Sequence changes in a minibinder designed against a bacterial methyltransferase

The target is a bacterial methylated-DNA--[protein]-cysteine S-methyltransferase.

Target sequence: MTAFSERVYNCVRRVPRGRIINYGSVAALVGEPRAARGVGYALSHLPPGTDVPWWRVVNRRGAISTSRFNGLAQRQRAILESEGVEFDAEGEASWERFGWDPHA

Starting sequence of the 88-residue minibinder: MSEEFIRRARELFAEFASYVEFEEFIEGASEDFARALEAARRGEPGARQGVKDFILNLINIWENGGDDPNTAALEQLYKIRRWLEENL

Predicted complex (target, then binder):
Amino acid sequence: MTAFSERVYNCVRRVPRGRIINYGSVAALVGEPRAARGVGYALSHLPPGTDVPWWRVVNRRGAISTSRFNGLAQRQRAILESEGVEFDAEGEASWERFGWDPHA
Amino acid sequence: MSEEFIRRARELFAEFASYVEFEEFIEGASEDFARALEAARRGEPGARQGVKDFILNLINIWENGGDDPNTAALEQLYKIRRWLEENL
Repeated sequence: MTAFSERVYNCVRRVPRGRIINYGSVAALVGEPRAARGVGYALSHLPPGTDVPWWRVVNRRGAISTSRFNGLAQRQRAILESEGVEFDAEGEASWERFGWDPHA
Repeated sequence: MSEEFIRRARELFAEFASYVEFEEFIEGASEDFARALEAARRGEPGARQGVKDFILNLINIWENGGDDPNTAALEQLYKIRRWLEENL
């Protein structure tokens, strides 16, 4: 586990229930604005039972980007919906309604 | 799993790594790949699939990377996947 990964995990822990952030924004907040793929990598290596709310990280469109892994995208969506996040017909959550403002 | 297989797997991954600018990520990912290879070498249950899954996860990350196509890195990942399918 790298120092970058720890910064990512600490950043994501700050995202409240019912709010979302995208991979690029996490990268920028931890001081590596071009490392969105590195954020995805760090989150993909979280163990079962982690306290890091990885499900609150979505792509720039507000859509879930883990659809290649069997069942994982459905689980992420179910958790976000249980937190009150809503997705439109295109699978996108509204940034205006659900985006997290780290300065609030 | 032979020493030659391990050497070639590491060599192929190093070529992928050469297309990626973020050093801290590459150092961590290279160490993680080496651990996956070692688990497979030791014959740990599921570890061979674990090596394949490691590369599949990177492919997913690169394919969903958005604005930066970085096609050399992605092509090398596809090459590693094909090689693993043929040799593991």

All structures and effects reported here are computed predictions rather than measurements.

Design 1 introduces E75R into the starting sequence, which serves as the first parent sequence. Binder E75 lies in helix 4 and has no stable contact with the target. Predicted target engagement is comparable to that of the parent, and the change is not kept. The arginine finds no partner either, which probably explains why reversing the charge matters so little.

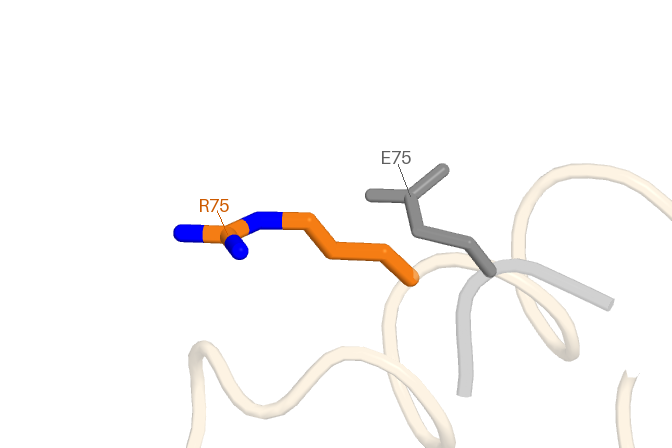
E75R, with the old side chain in gray and the new one in orange; target residues, blue in other close-ups, are too distant to be drawn. Dashes in these pictures mark polar contacts in a single prediction; only those that persist from model to model count as bonds in the text.

Design 2 carries P69E, replacing a binder loop proline that only grazes target R37. The change is predicted to leave binding about the same and is set aside. The glutamate forms no lasting contact, so its charge appears to go unused. Elsewhere, binder D67 comes to rest against target R60, while binder R81 approaches the similarly charged target R68.

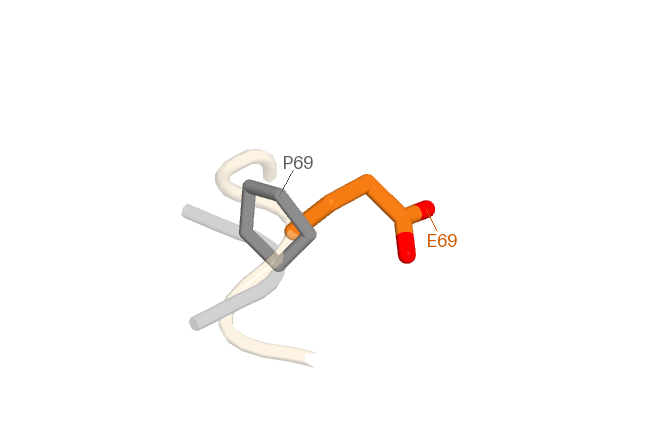
P69E in the binder, with no target residue near enough to be shown.

Design 3 makes the change D67L in the same loop, where the parent's aspartate has no consistent target contact. The prediction is for a worse binder, and the aspartate stays. The complex can no longer be modelled reliably. Since binder D67 reaches target R60 in design 2, an acidic side chain may suit this position better than a hydrophobic one, although the parent's own contacts do not explain the loss.

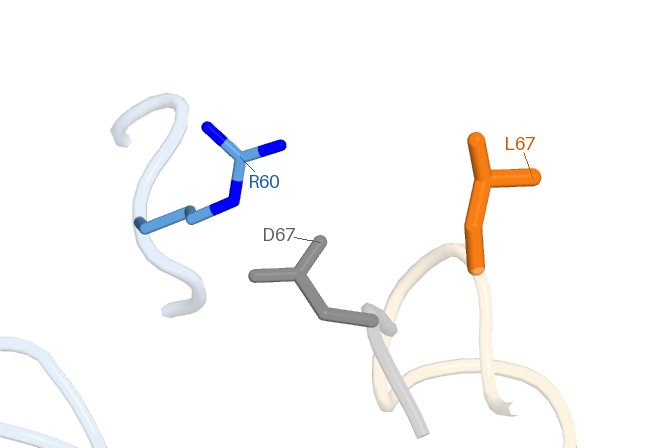
D67L in the binder, shown with target R60.

Design 4 combines F25M+I61N. Binder F25, in the loop before helix 2, lies against target Y41, and binder I61, in helix 3, covers target R37, G40 and Y41. Predicted engagement is greatly reduced relative to the parent sequence, and neither change is retained. The binder's placement becomes uncertain. A polar asparagine is plausibly a poor match for the surface that isoleucine covers, but the loss of an aromatic ring beside target Y41 could also contribute.

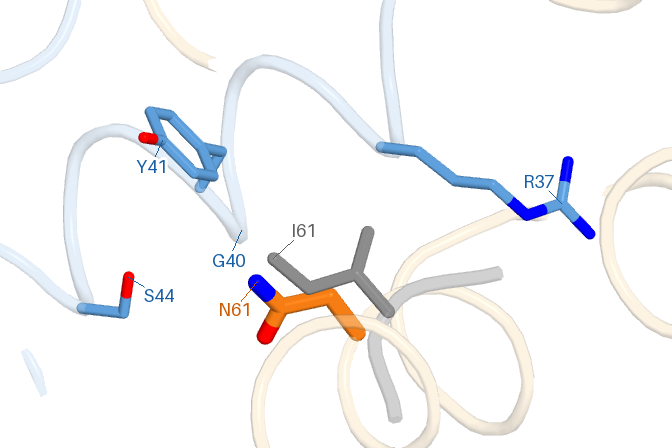
I61N in the binder, shown with target R37, G40, Y41 and S44.

Design 5 carries N64H, at a helix 3 position in marginal contact with target S65. Binding is expected to be essentially unchanged, and the parent sequence stands. The histidine brushes the same serine just as lightly, suggesting that its ring adds little useful surface. Binder D67 again settles against target R60.

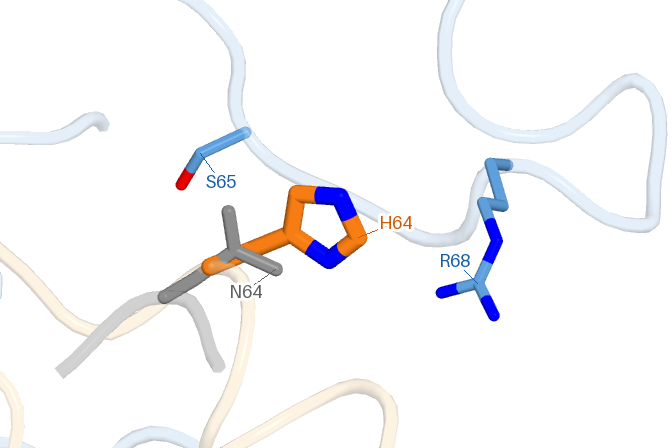
N64H in the binder, shown with target S65 and R68.

Design 6 introduces E21R, at a binder loop glutamate that forms a salt bridge with target R34. The change is computed to be roughly neutral and is not carried forward. The salt bridge gives way to two neighboring positive charges, which would ordinarily be unfavorable. The contacts do not account for this tolerance, though the original pair may simply contribute little.

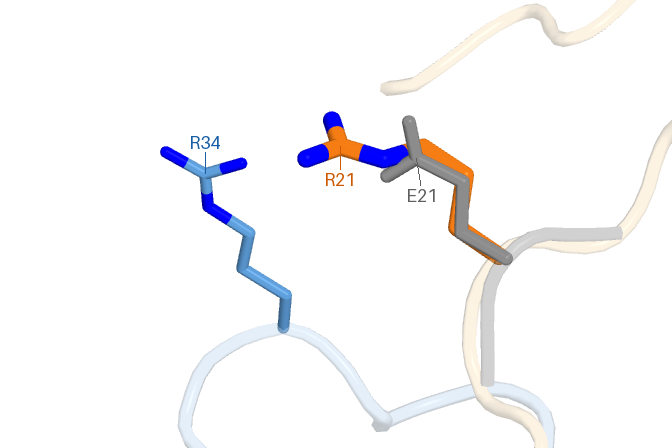
E21R in the binder, shown with target R34.

Design 7 makes the change N57F in helix 3, where the asparagine hydrogen bonds to target S44. Modelled engagement falls far below that of the parent, which is retained. No dependable binding arrangement emerges. The phenylalanine side chain cannot replace the hydrogen bond and needs considerably more room, so this site probably prefers a small polar residue.

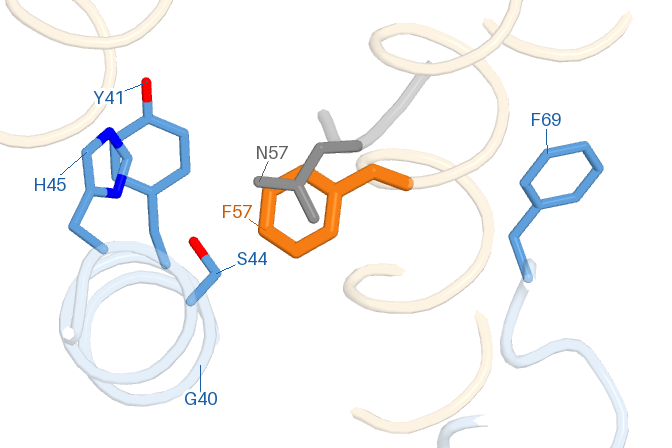
N57F in the binder, shown with target G40, Y41, S44, H45 and F69.

Design 8 carries N60V, one turn further along helix 3, where the asparagine lightly contacts target R68. The change leaves predicted binding much as it was and is not adopted. Both the valine and binder L56 now lie against target R68, but binder R81 also sits close to that arginine. The added packing may be too peripheral to matter, or may be offset by repulsion.

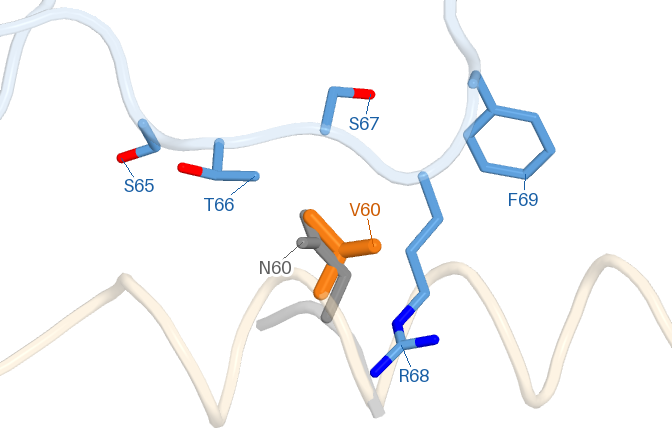
N60V in the binder, shown with target S65, T66, S67, R68 and F69.

Design 9 combines A29V+I61W. Binder A29, in helix 2, touches target Y41, which binder I61 also contacts along with target R37 and G40. The result is predicted to be a much worse binder, and both changes are discarded. The variant has no well-defined position on the target. Both replacements add bulk around the same tyrosine, so crowding is a reasonable explanation, although their effects cannot be separated.

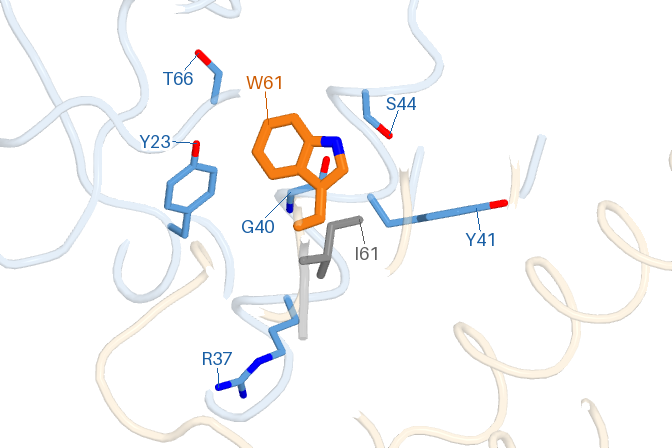
I61W in the binder, shown with target Y23, R37, G40, Y41, S44 and T66.

Design 10 carries F22N+D32L. The binder's loop residue F22 rests on target F4, E32 and A35, while binder D32, in helix 2, hydrogen bonds to target Y41. Computed engagement drops sharply, so the parent sequence remains. The model is too uncertain to assign new contacts. The pair removes both a hydrophobic contact and a hydrogen bond acceptor, and either loss could be responsible.

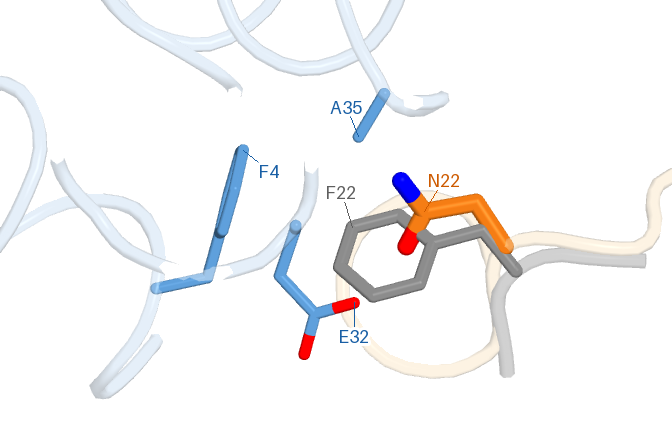
F22N with target F4, E32 and A35, the variant being superimposed on the parent's pose.

Design 11 introduces I61M+W62Y in helix 3. Binder I61 sits against target R37, G40 and Y41, and binder W62 meets target R37 through both packing and a backbone hydrogen bond. The pair is predicted to weaken binding severely and is not kept. Although both substitutions are fairly conservative, the binder cannot be placed with confidence. Side-chain shape therefore seems to matter at one or both positions, beyond general hydrophobic or aromatic character.

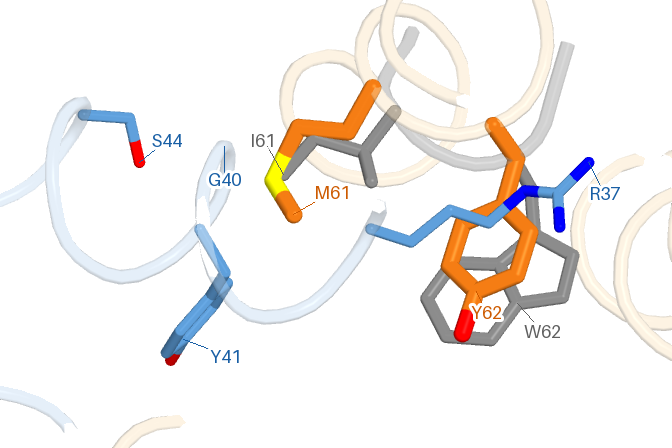
I61M+W62Y in the binder, shown with target R37, G40, Y41 and S44.

Design 12 makes the change I26P in the loop before helix 2, where the isoleucine has no persistent target contact. The prediction is for a far better binder, which becomes the parent sequence. The proline fits against target G38 and Y41, and neighboring contacts shift. Binder E23 and E24 now lie against target R34, the former adding a salt bridge, while binder F22 leaves target F4, E32 and A35. Proline restricts the backbone and may favor a loop shape that fits this helix, where glycine leaves room for a close approach.

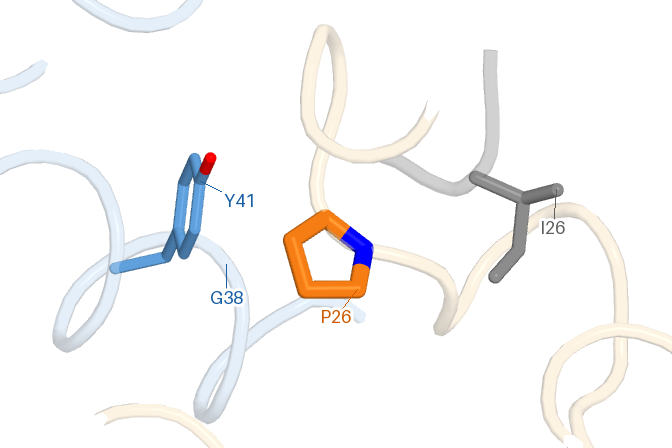
I26P with target G38 and Y41, the previous binder being superimposed on the new pose.

Design 13 adds W62H+R81W to this parent. Binder W62 lies along target R37 and makes a backbone hydrogen bond to it, and binder R81, in helix 4, is near the like charge of target R68. Predicted engagement is greatly reduced, and the pair is dropped. The histidine still touches target R37 but lacks the hydrogen bond. Binder W81, L56 and I59 gather on target F69, while binder P26 loses target G38 and binder E27 loses target F4. The new hydrophobic patch apparently fails to compensate for these losses, though neither change can be singled out.

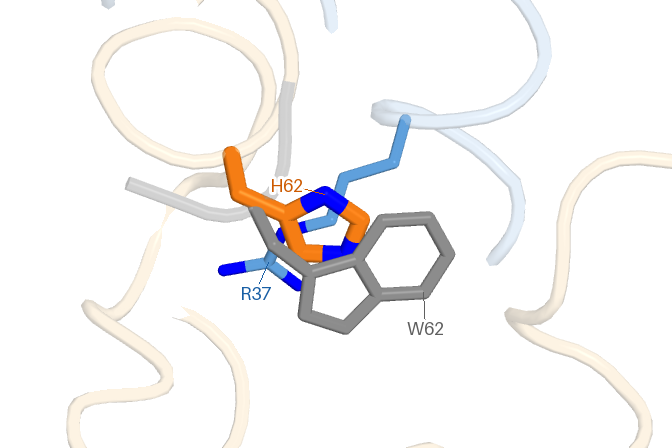
W62H in the binder, shown with target R37.

Design 14 carries I61D+G65F. In the parent, binder I61 contacts target R37 and Y41, and binder G65, in the loop after helix 3, only skims target R37. The changes are expected to weaken binding greatly and are not retained. No reliable bound arrangement is obtained. Placing a charge in a packed site is probably costly, but the bulky phenylalanine may also interfere.

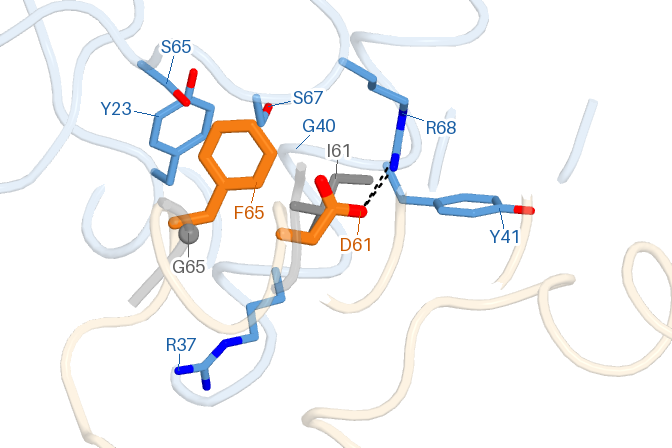
I61D+G65F in the binder, shown with target Y23, R37, G40, Y41, S65, S67 and R68.

Design 15 combines G65I+W83F. Binder G65 has only a glancing contact with target R37, and binder W83, in helix 4, has no stable target contact. This is predicted to be a better binder, and both changes join I26P in the parent sequence. The isoleucine nestles against target Y23, A36 and R37 and makes a backbone hydrogen bond to that arginine, whereas binder F83 gains no contact. Filling space left by glycine is the likelier source of the gain, but neither change is tested alone.

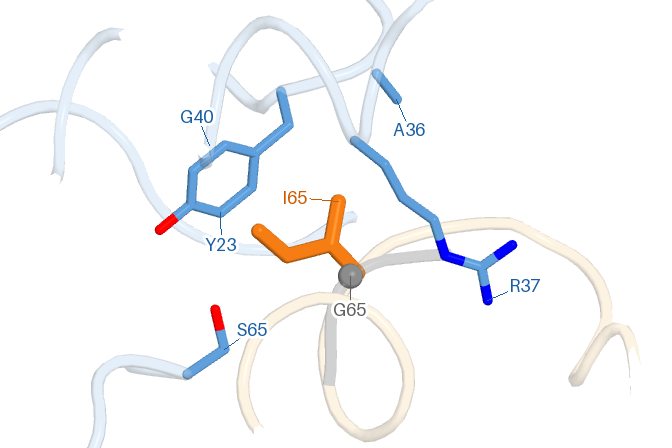
G65I in the binder, shown with target Y23, A36, R37, G40 and S65.

Design 16 introduces E24Y+I65V, both in binder loops. E24 lies against target R34 and forms a salt bridge with it, while I65 contacts target Y23, A36 and R37. Predicted engagement is reduced, and the parent sequence is kept. The valine preserves the isoleucine's partners and backbone hydrogen bond, while the tyrosine moves onto target F4, E32 and A35. Binder E23 switches its salt bridge from target R34 to target R37, and binder E27 loses target T2. Losing the acidic partners of target R34 may explain the decline, although the smaller valine could also contribute.

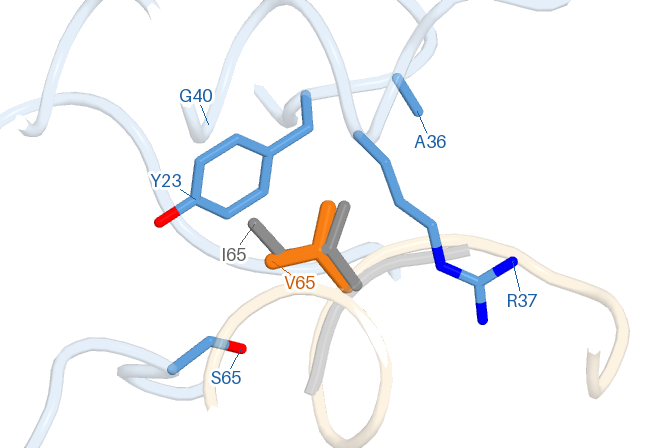
I65V in the binder, shown with target Y23, A36, R37, G40 and S65.

The best design overall is design 15, which carries I26P+G65I+W83F. Its interface is modelled with confidence, and it is predicted to bind far better than the starting sequence.

Final sequence: MSEEFIRRARELFAEFASYVEFEEFPEGASEDFARALEAARRGEPGARQGVKDFILNLINIWENIGDDPNTAALEQLYKIRRFLEENL

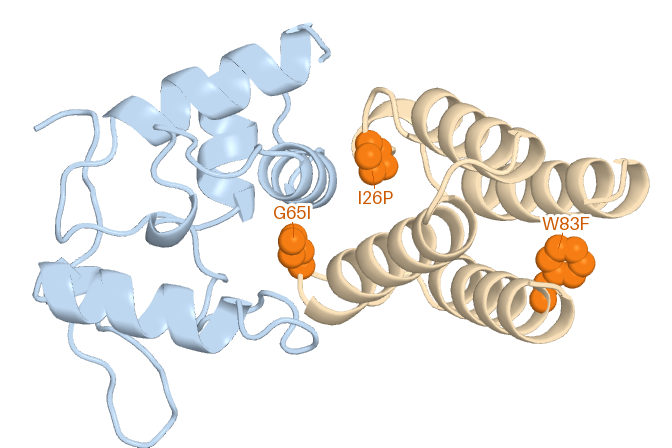
The final complex, with the target in pale blue, the binder in pale orange and the side chains changed by I26P+G65I+W83F as orange spheres.

The predictions favor a binder that closely fits the target helix bearing R37, G38, G40 and Y41. Target Y41 is surrounded by the nonpolar binder residues P26, A29, F54, L58 and I61, and hydrogen bonds to binder D32. Proline at binder position 26 is the only change that improves the prediction when tested alone. Target R37 is held by packing from binder I61, W62 and I65, and by backbone hydrogen bonds involving binder W62, I65 and D68. The preferred binder side chains appear to be isoleucine at 61, tryptophan at 62, a branched aliphatic residue at 65 and a small polar residue at 57 to meet target S44. Around this core, the best model pairs the binder's acidic E23 and E24 with target R34 and its D67 with target R60, while binder E27 hydrogen bonds to the backbone of target F4.

The predictions disfavor phenylalanine at binder position 57 and leucine at 67. Every design that replaces binder I61 or W62 fares far worse, as does F22N+D32L, although all of this evidence comes from paired changes. Reversing the charge at binder position 21 or 75, or adding packing against target R68, brings no predicted benefit, and new hydrophobic contacts appear unhelpful when they come at the expense of those with target R34 or the central helix.